The target was a Knr4/Smi1-like domain-containing protein from Neisseriaceae.

Target sequence: MDAQQHTLPAGYAAFAEAFKYGGRLKAGCDAFGKPLESEIGSILTPEETAAEGARELSFFLDSFDEEDMGAAEKEGRLKTLVCFAADGAGNPFFMDFSRSPSRPSVFYWDDAKLVLRTLSDNIEDFFALFEPED

Starting binder sequence: RRNPLKRAERRFHMLRFFGRRDMEPEDRGEFEEVADRVEELLEELAEDPENEEIIAEIDALLEEMEALYAAAKAQ

Structure prediction before any mutation:
């Protein structure tokens, strides 16, 4: 019965508040130094993320064909990804709990490249990429 | 193999969700009118999936939704 429930990482509420008006990318790269064009457009409250993040964005993962992502991988991602934000064009950011149930990495749909990619190993490094809008 | 319909549906779903969540009701009128038009075009594209004219029109309307959302947030 129970879908795997993920505990939001410590500090998420503070980050969601700080970035509630969005965020600008500081240095044009992800936490690994790879080029990135992105911004934080919207961010979910802790309650929205806990209640809706996996369910709201399962639709997003269904948009991939098996050529882009195989059925087993899609099913696995539905169990480990939780949407918490989107860029200004609606491309989602996910917490990815596949490596750690308590300290997720951050995954992103890079629409220019048509790929799901990891941006950072944790949310602290992710939010450090951006300057909050006010 | 790329699927233009699935790509457009992805963008539309997420943008409409955040628009409805973040925009005040009095600011959403034009946004929702554009969204309704995108929804109509997505139905047309589903029956003619390689129609470049429809794809281009959807892309332009999605950019308009992005601009309306950004303008509302700046207020």
């Amino acid at each position: 019965m129970d879908a795997q429930q993920h505990t939001l990482p410590a500090g998420y509420a503070a980050f969601a508040e700080a970035f509630k008006y969005g965020g600008r990318l500081k240095a044009g790269c992800d936490a690994f130094g790879k080029p990135l064009e992105s911004e934080i457009g919207s961010i979910l409250t802790p309650e929205e993320t806990a209640a809706e993040g996996a369910r709201e964005l399962s639709f997003f993962l269904d948009s991939f064909d098996e050529e882009d992502m195989g059925a087993a991988e899609k099913e696995g991602r539905l169990k480990t990804l939780v949407c918490f934000a989107a860029d200004g064009a609606g491309n989602p950011f996910f917490m990815d709990f596949s490596r750690s149930p308590s300290r997720p990495s951050v995954f992103y749909w890079d629409d220019a490249k048509l790929v799901l990619r990891t941006l950072s190993d944790n949310i602290e490094d992710f939010f450090a990429l951006f300057e909050p809008e006010d | 193999r790329r699927n233009p319909l699935k790509r457009a549906e992805r963008r539309f779903h997420m943008l409409r969700f955040f628009g409805r969540r973040d925009m005040e009701p009095e600011d959403r009128g034009e946004f929702e009118e554009v969204a309704d038009r995108v929804e109509e075009l997505l139905e047309e594209l589903a029956e003619d999936p390689e129609n470049e004219e429809i794809i281009a029109e959807i892309d332009a309307l999605l950019e308009e939704m992005e601009a309306l959302y950004a303008a509302a947030k700046a207020q």

However plausible, the structures and binding effects described here were all computed, not measured.

## Mutant 1: M14V + K73Q

Introducing M14V + K73Q into the starting binder, the first template, decreased its predicted affinity. M14, in helix 1, had rested against target L57 and G90, while K73, in helix 3, had hydrogen-bonded to the backbone of target G41. The shorter replacements may have fallen short of these partners, but the mutant could not be placed reliably.

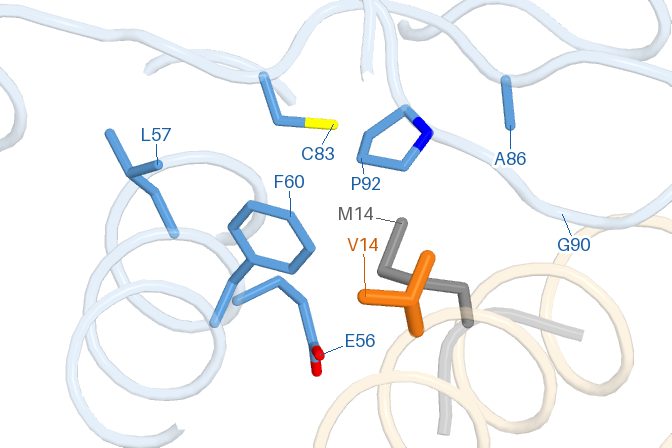
M14V near target L57 and G90, with the old side chain gray, the new one orange and target residues blue. Throughout, dashed lines are the polar contacts of just the one model drawn; the text follows the consensus of the predictions, so the two can differ.

## Mutant 2: F17L + R21G

The F17L + R21G mutant was predicted to engage the target more weakly. Both original helix 1 residues had touched target L44, and R21 had also formed a salt bridge with target E48 and a hydrogen bond to the I43 backbone. The new pose was uncertain, but glycine cannot supply that charge and tends to destabilize helices.

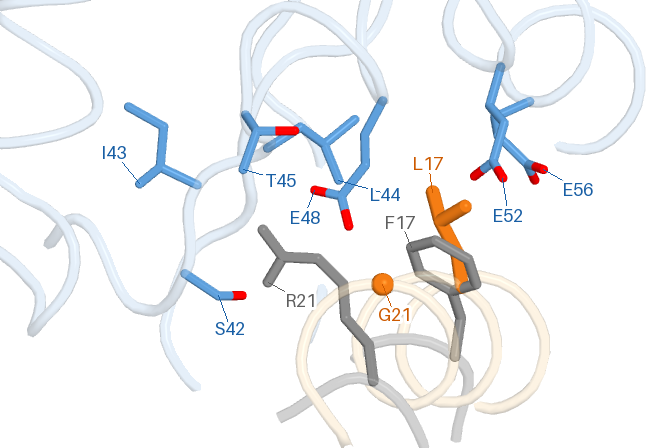
F17L + R21G beside target I43, L44 and E48.

## Mutant 3: F17L + K73L

Predicted affinity for F17L + K73L was severely compromised. The mutations removed the aromatic ring that had met target L44 and the amine that had bonded to target G41. No dependable complex emerged, although a second setback involving F17L suggested that position 17 preferred a ring.

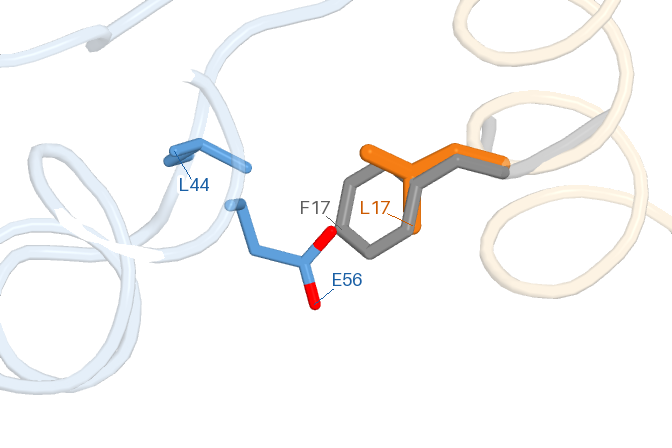
F17L laid onto the template's pose, near target L44 and E56.

## Mutant 4: R7Q + E9M

R7Q + E9M destabilized the modelled complex. In helix 1, R7 had paired with target D111 and leaned on L114, whereas E9 had only grazed target F59. Loss of the salt bridge seemed the likelier cause, though the mutant's own contacts remained unresolved.

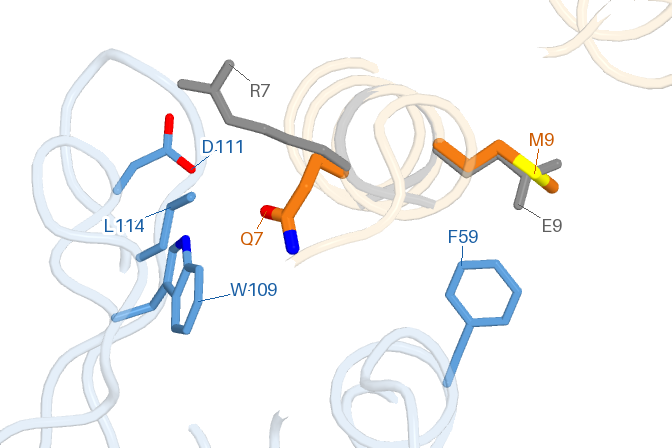
R7Q + E9M overlaid on the template's pose, with target F59, D111 and L114.

## Mutant 5: F17Y + Y69W

The binding prediction for F17Y + Y69W was a large gain, and this mutant became the template. Where F17 had touched target L44, Y17 lay against target E52 and E56, a polar setting that plausibly suited its hydroxyl. In helix 3, W69 exchanged the tyrosine's hydrogen bond to target S42 for broader packing across S42, D87 and G88. A flat indole can lie close to the backbone where glycine leaves it exposed.

Elsewhere, binder R1 gained a salt bridge to target D68 and binder L15 reached target A89, while binder R10 left target W109. Either mutation, or both, could have driven the gain.

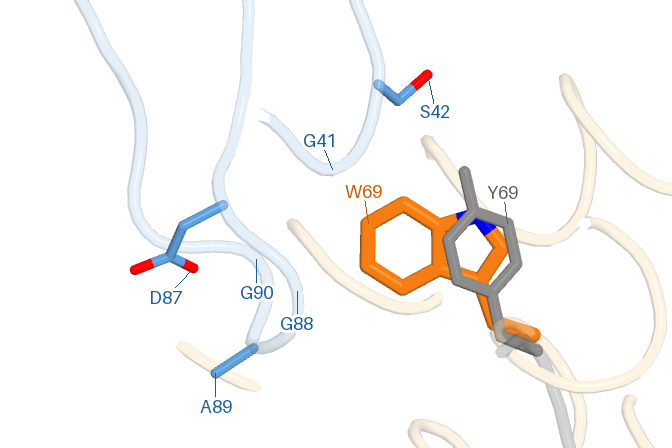
Y69W beside target S42, D87 and G88.

## Mutant 6: H13A + F18Y

Introducing H13A + F18Y into helix 1 of the new template sharply decreased predicted affinity. H13 had hydrogen-bonded to target E56 and touched F59, roles that alanine was ill equipped to fill. F18 had nestled among target S42, L44, A85 and A86, a largely nonpolar patch where burying a hydroxyl might be costly. Without a trustworthy pose, both explanations stayed tentative.

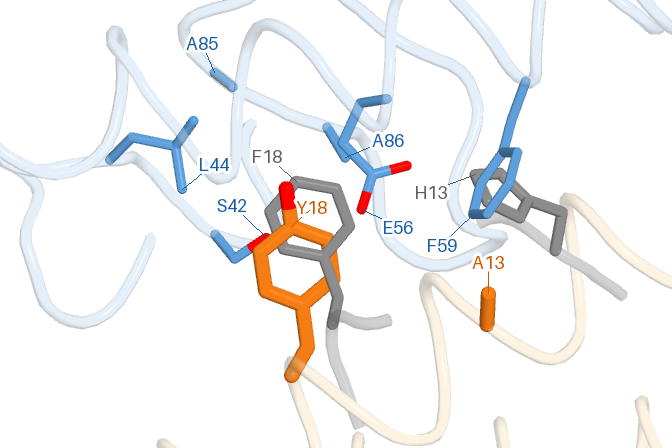
H13A + F18Y with target L44, E56, F59 and A86.

## Mutant 7: R2P + F18W

Modelled engagement faded markedly with R2P + F18W. In the binder's N-terminal loop, proline gave up R2's salt bridge to target E67 and merely brushed S63 and D68. W18 kept the phenylalanine's partners and added target I43, so its contacts revealed no defect. The lost charge pair or an awkward fit of the larger ring could have been responsible.

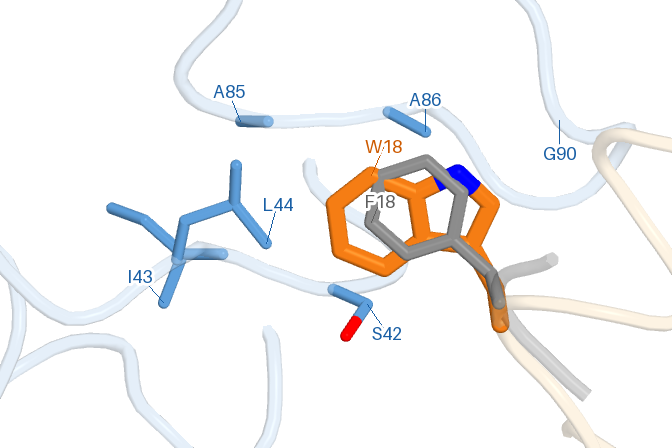
F18W among target S42, I43, L44, A85 and A86.

## Mutant 8: F12H + D22M

Predicted affinity for F12H + D22M improved, and both helix 1 mutations were carried forward. Position 12 made no lasting target contact before or after. D22 had hydrogen-bonded to target S42, whereas M22 packed against that serine and target Y21. Methionine's flexible, sulfur-containing chain suits aromatic neighbors, and removing a negative charge may have helped against this acidic target.

The salt bridge to target D68 passed from binder R1 to R2, which also reached target L114. Binder K73 traded its hydrogen bond to target G41 for a salt bridge with E39.

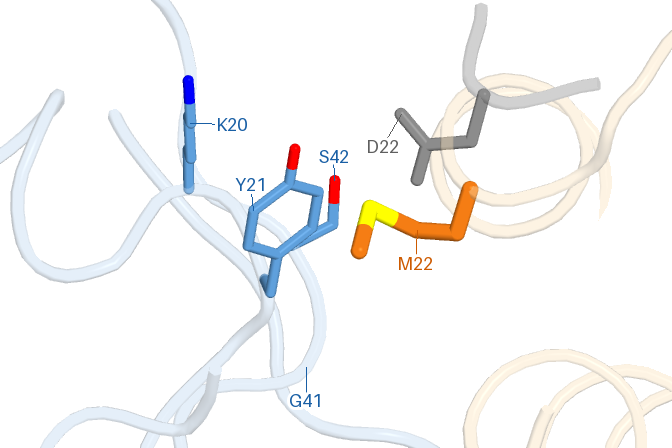
D22M beside target Y21 and S42.

## Mutant 9: R7N + L15F

R7N + L15F strongly destabilized the predicted complex. R7 had held target D111 through both side chain and backbone, but the short, neutral N7 found no stable partner. Farther along helix 1, F15 kept leucine's contact with target A89 and added G90. Binder E66 lost its contact with target A89, however, as did binder R2 with target L114.

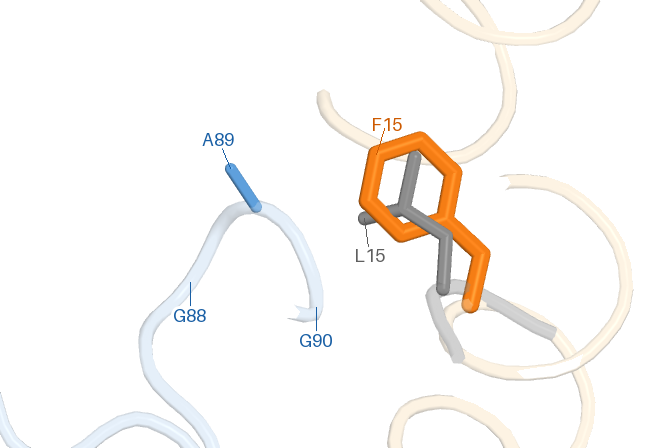
L15F near target G88, A89 and G90.

## Mutant 10: L15F + R21K

The computed result for L15F + R21K was a large loss of binding. K21 retained the contact with target L44 and the salt bridge to E48, but lacked arginine's hydrogen bonds to target S42 and I43. F15 again covered target A89 and G90, binder E66 again lost A89, and binder W69 left target S42. The recurrence suggested that a ring at position 15 crowded helix 3, although L15F was never tested alone.

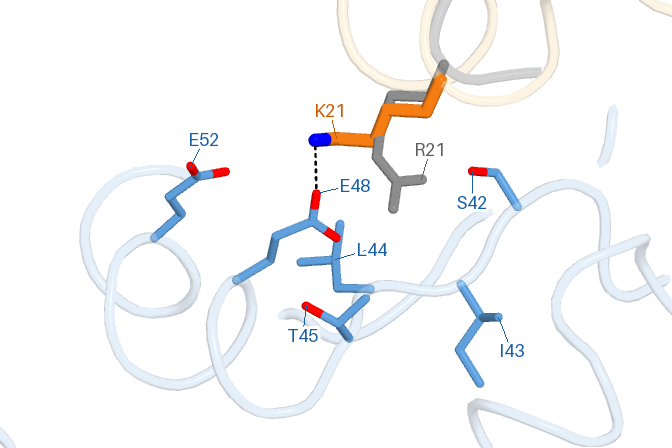
R21K with target S42, I43, L44 and E48.

## Mutant 11: K6F + H13N

Introducing K6F + H13N greatly lowered expected affinity and left the binding geometry uncertain. K6, early in helix 1, had rested on target S63, where a rigid ring may have fitted poorly. Asparagine can form hydrogen bonds, but perhaps could not span target E56 and F59 as H13 had.

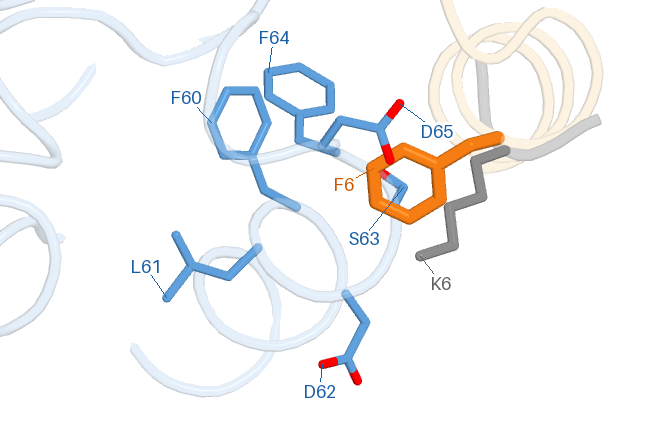
K6F superimposed on the template's pose, near target S63, F64 and D65.

## Mutant 12: R1H + E66F

The R1H + E66F mutant's predicted engagement weakened. At the N terminus, H1 settled against target E67, which R1 had only skimmed. In helix 3, F66 met target G88 in place of the glutamate's partner, A89. Binder N3 and H13 gained contacts with target D65 and E56, respectively, but binder W69 lost target S42 and D87, and binder K73 lost its salt bridge to target E39. The helix 3 losses apparently outweighed the gains.

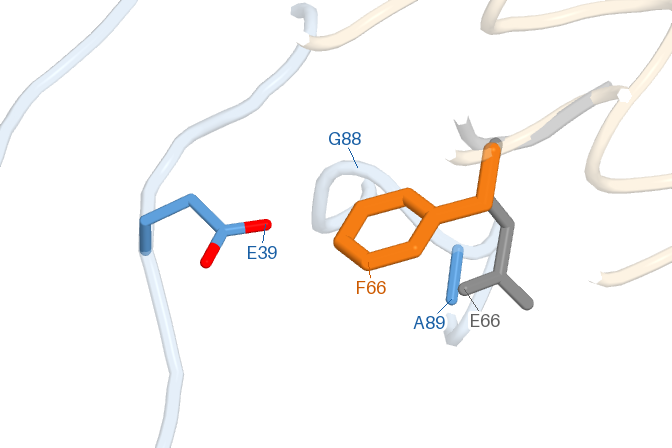
E66F near target E39, G88 and A89.

## Mutant 13: R7N + W69L

Computed affinity for R7N + W69L was badly compromised, and no reliable pose was found. R7N again removed the charge facing target D111. Leucine was probably also too small to replace W69 across target G41, S42, D87 and G88, so both helices may have lost an anchor.

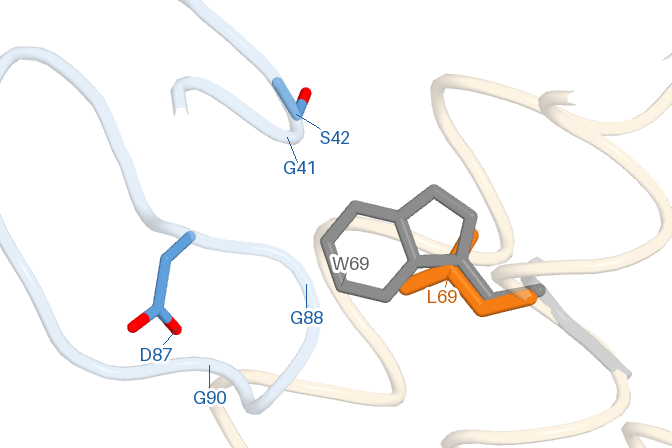
W69L laid onto the template's pose, with target G41, S42, D87 and G88.

## Mutant 14: K6L + M14Y

K6L + M14Y stabilized the modelled complex, and this mutant became the template. K6 had touched target S63, while L6 extended that packing to F64 and D65. Y14 preserved methionine's contacts with target G90 and P92, added F59 and F60, and hydrogen-bonded to the target backbone at E56 and F60. Tyrosine seemed well matched here, since its ring had aromatic neighbors and its hydroxyl had polar partners. The two mutations' contributions could not be separated.

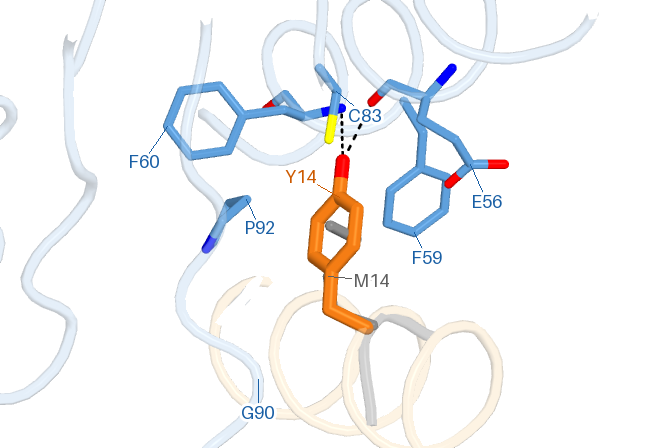
M14Y among target E56, F59, F60, G90 and P92.

## Mutant 15: R2A + Y14R

The binding prediction for R2A + Y14R was a heavy loss. R2 had no persistent contact in this template, and A2 scarcely reached target L114. R14 stayed against target G90 and P92, hydrogen-bonded to G90 and N91, and paired with D111, but abandoned E56, F59 and F60. Binder L6 also lost target F64, and binder R10 lost target F60 and W109. New polar bonds appeared to be poor compensation for packing against these aromatic residues.

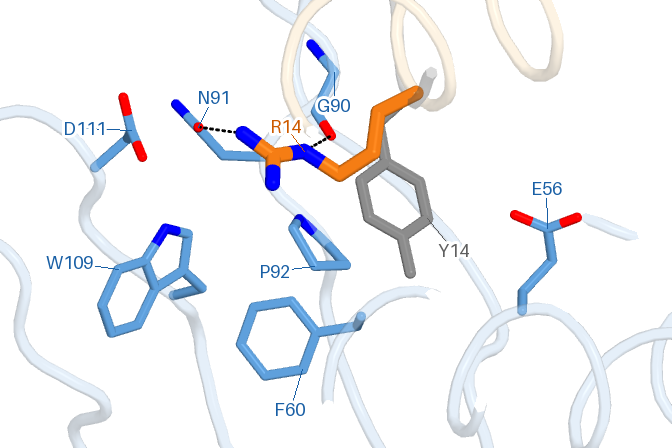
Y14R with target F60, G90, N91 and D111.

## Mutant 16: L6I + R21Q

Introducing L6I + R21Q cut predicted affinity steeply. Isoleucine, which branches nearer the backbone than leucine, kept target S63 but lost F64 and D65. Q21 made only glancing contacts where R21 had lain against target L44 and paired with E48. Shape at one site, and reach and charge at the other, may both have mattered.

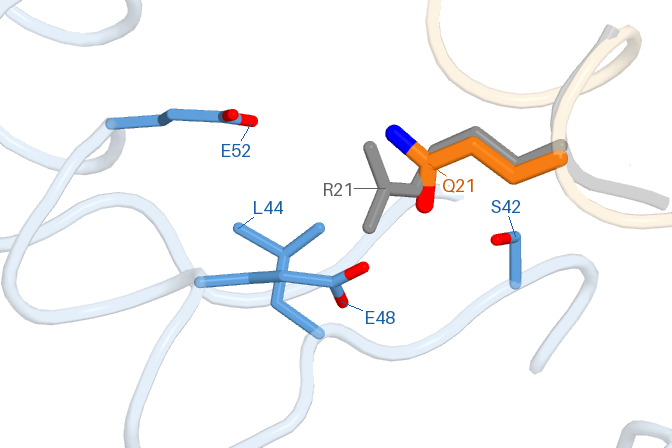
R21Q near target S42, L44 and E48.

## Mutant 17: N3D + F18K

Predicted engagement fell sharply for N3D + F18K, with no well-defined complex. N3, in the binder's opening loop, had lightly touched target D65, which an aspartate might repel. F18 had fitted against target S42, L44, C83, A85 and A86, where lysine would probably bury a charge among mostly nonpolar neighbors.

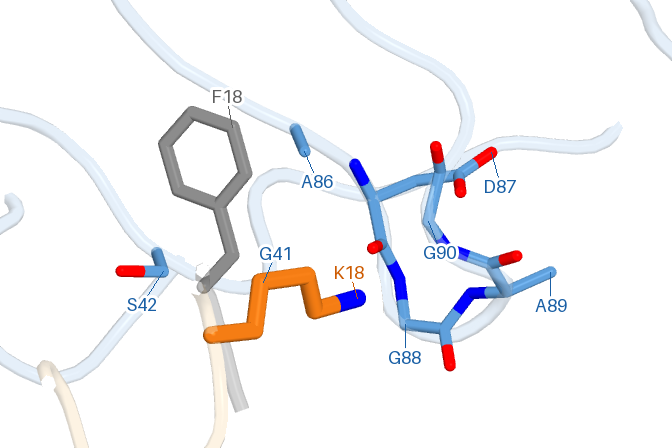
F18K overlaid on the template's pose, near target S42, A86 and D87.

## Mutant 18: L6Q + Y17W

Expected affinity for L6Q + Y17W was greatly reduced. Q6 touched target S63 and hydrogen-bonded to its backbone, but surrendered F64 and D65. W17 kept tyrosine's contacts with target L44 and E56 and its hydrogen bond to E52, and also reached C83. However, binder R10, R11 and Y14 lost their packing against target W109, D111 and F59, respectively, suggesting that helix 1 sat less snugly.

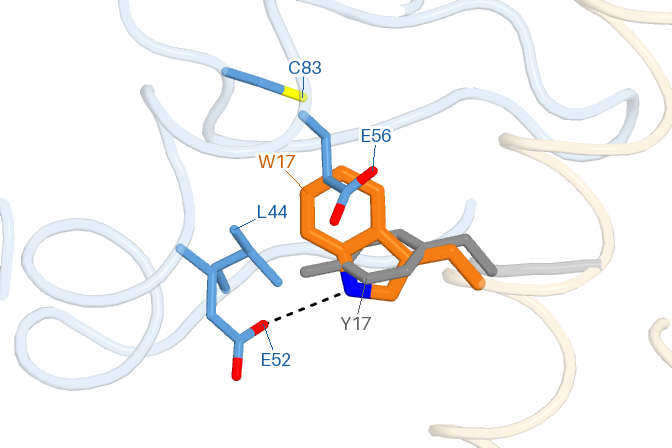
Y17W among target L44, E52, E56 and C83.

## Mutant 19: R11P + L15V

R11P + L15V severely destabilized the computed complex, leaving its geometry in doubt. R11 had lain against target D111, and L15 against target A89 and G90. Proline lacks the backbone amide hydrogen needed within a helix and may have distorted helix 1, while valine offered less reach than leucine.

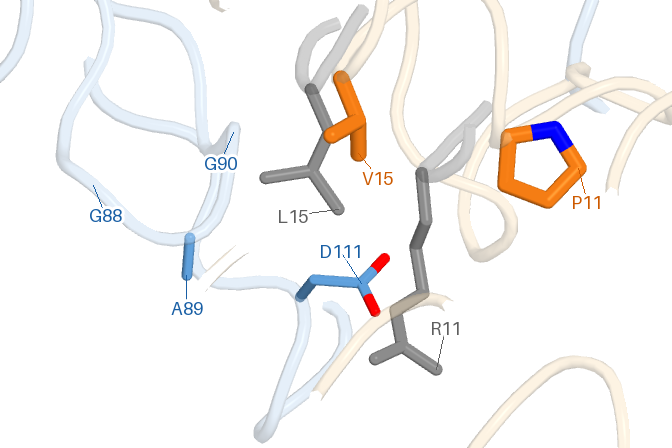
R11P + L15V laid onto the template's pose, with target A89, G90 and D111.

## The resulting design

Mutant 14 was the best design overall and was predicted to bind far better than the starting binder. It carried K6L + F12H + M14Y + F17Y + D22M + Y69W.

Final binder sequence: RRNPLLRAERRHHYLRYFGRRMMEPEDRGEFEEVADRVEELLEELAEDPENEEIIAEIDALLEEMEALWAAAKAQ

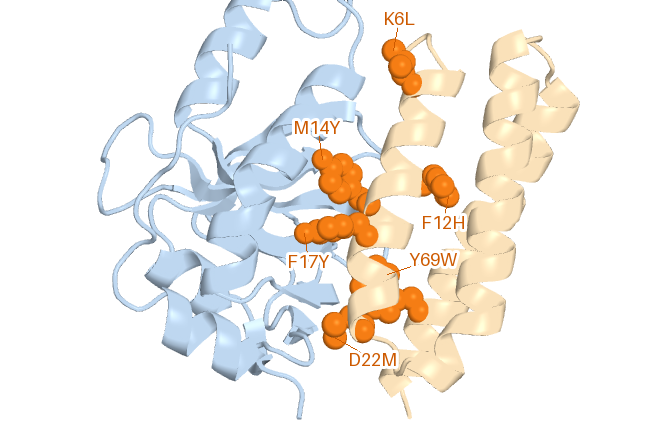
The whole final complex, with the target pale blue, the binder pale orange and side chains changed from the start as orange spheres.

Because mutations came in pairs, the preferences of single positions remained inferences. The predictions favored an aromatic center on binder helix 1: tyrosine at 14 against target F59 and F60, tyrosine at 17 beside target E52 and E56, and phenylalanine at 18 on the patch around target L44 and A86. Around it, they favored leucines at 6 and 15, histidine at 13 and methionine at 22. Binder arginines answered the target's acidic residues, with R7 and R10 meeting D111 and R21 meeting E48. On helix 3, the preferred arrangement placed tryptophan at 69 across target S42, D87 and G88, and lysine at 73 beside target E39.

The predictions argued against replacing binder R7 or R21, putting charge at 14 or 18, reducing 17 or 69 to leucine, and placing proline inside helix 1. Nor did they reward bulk alone: mutants with phenylalanine at 15 or 66, or tryptophan at 17 or 18, reached new target residues yet were predicted to bind less well.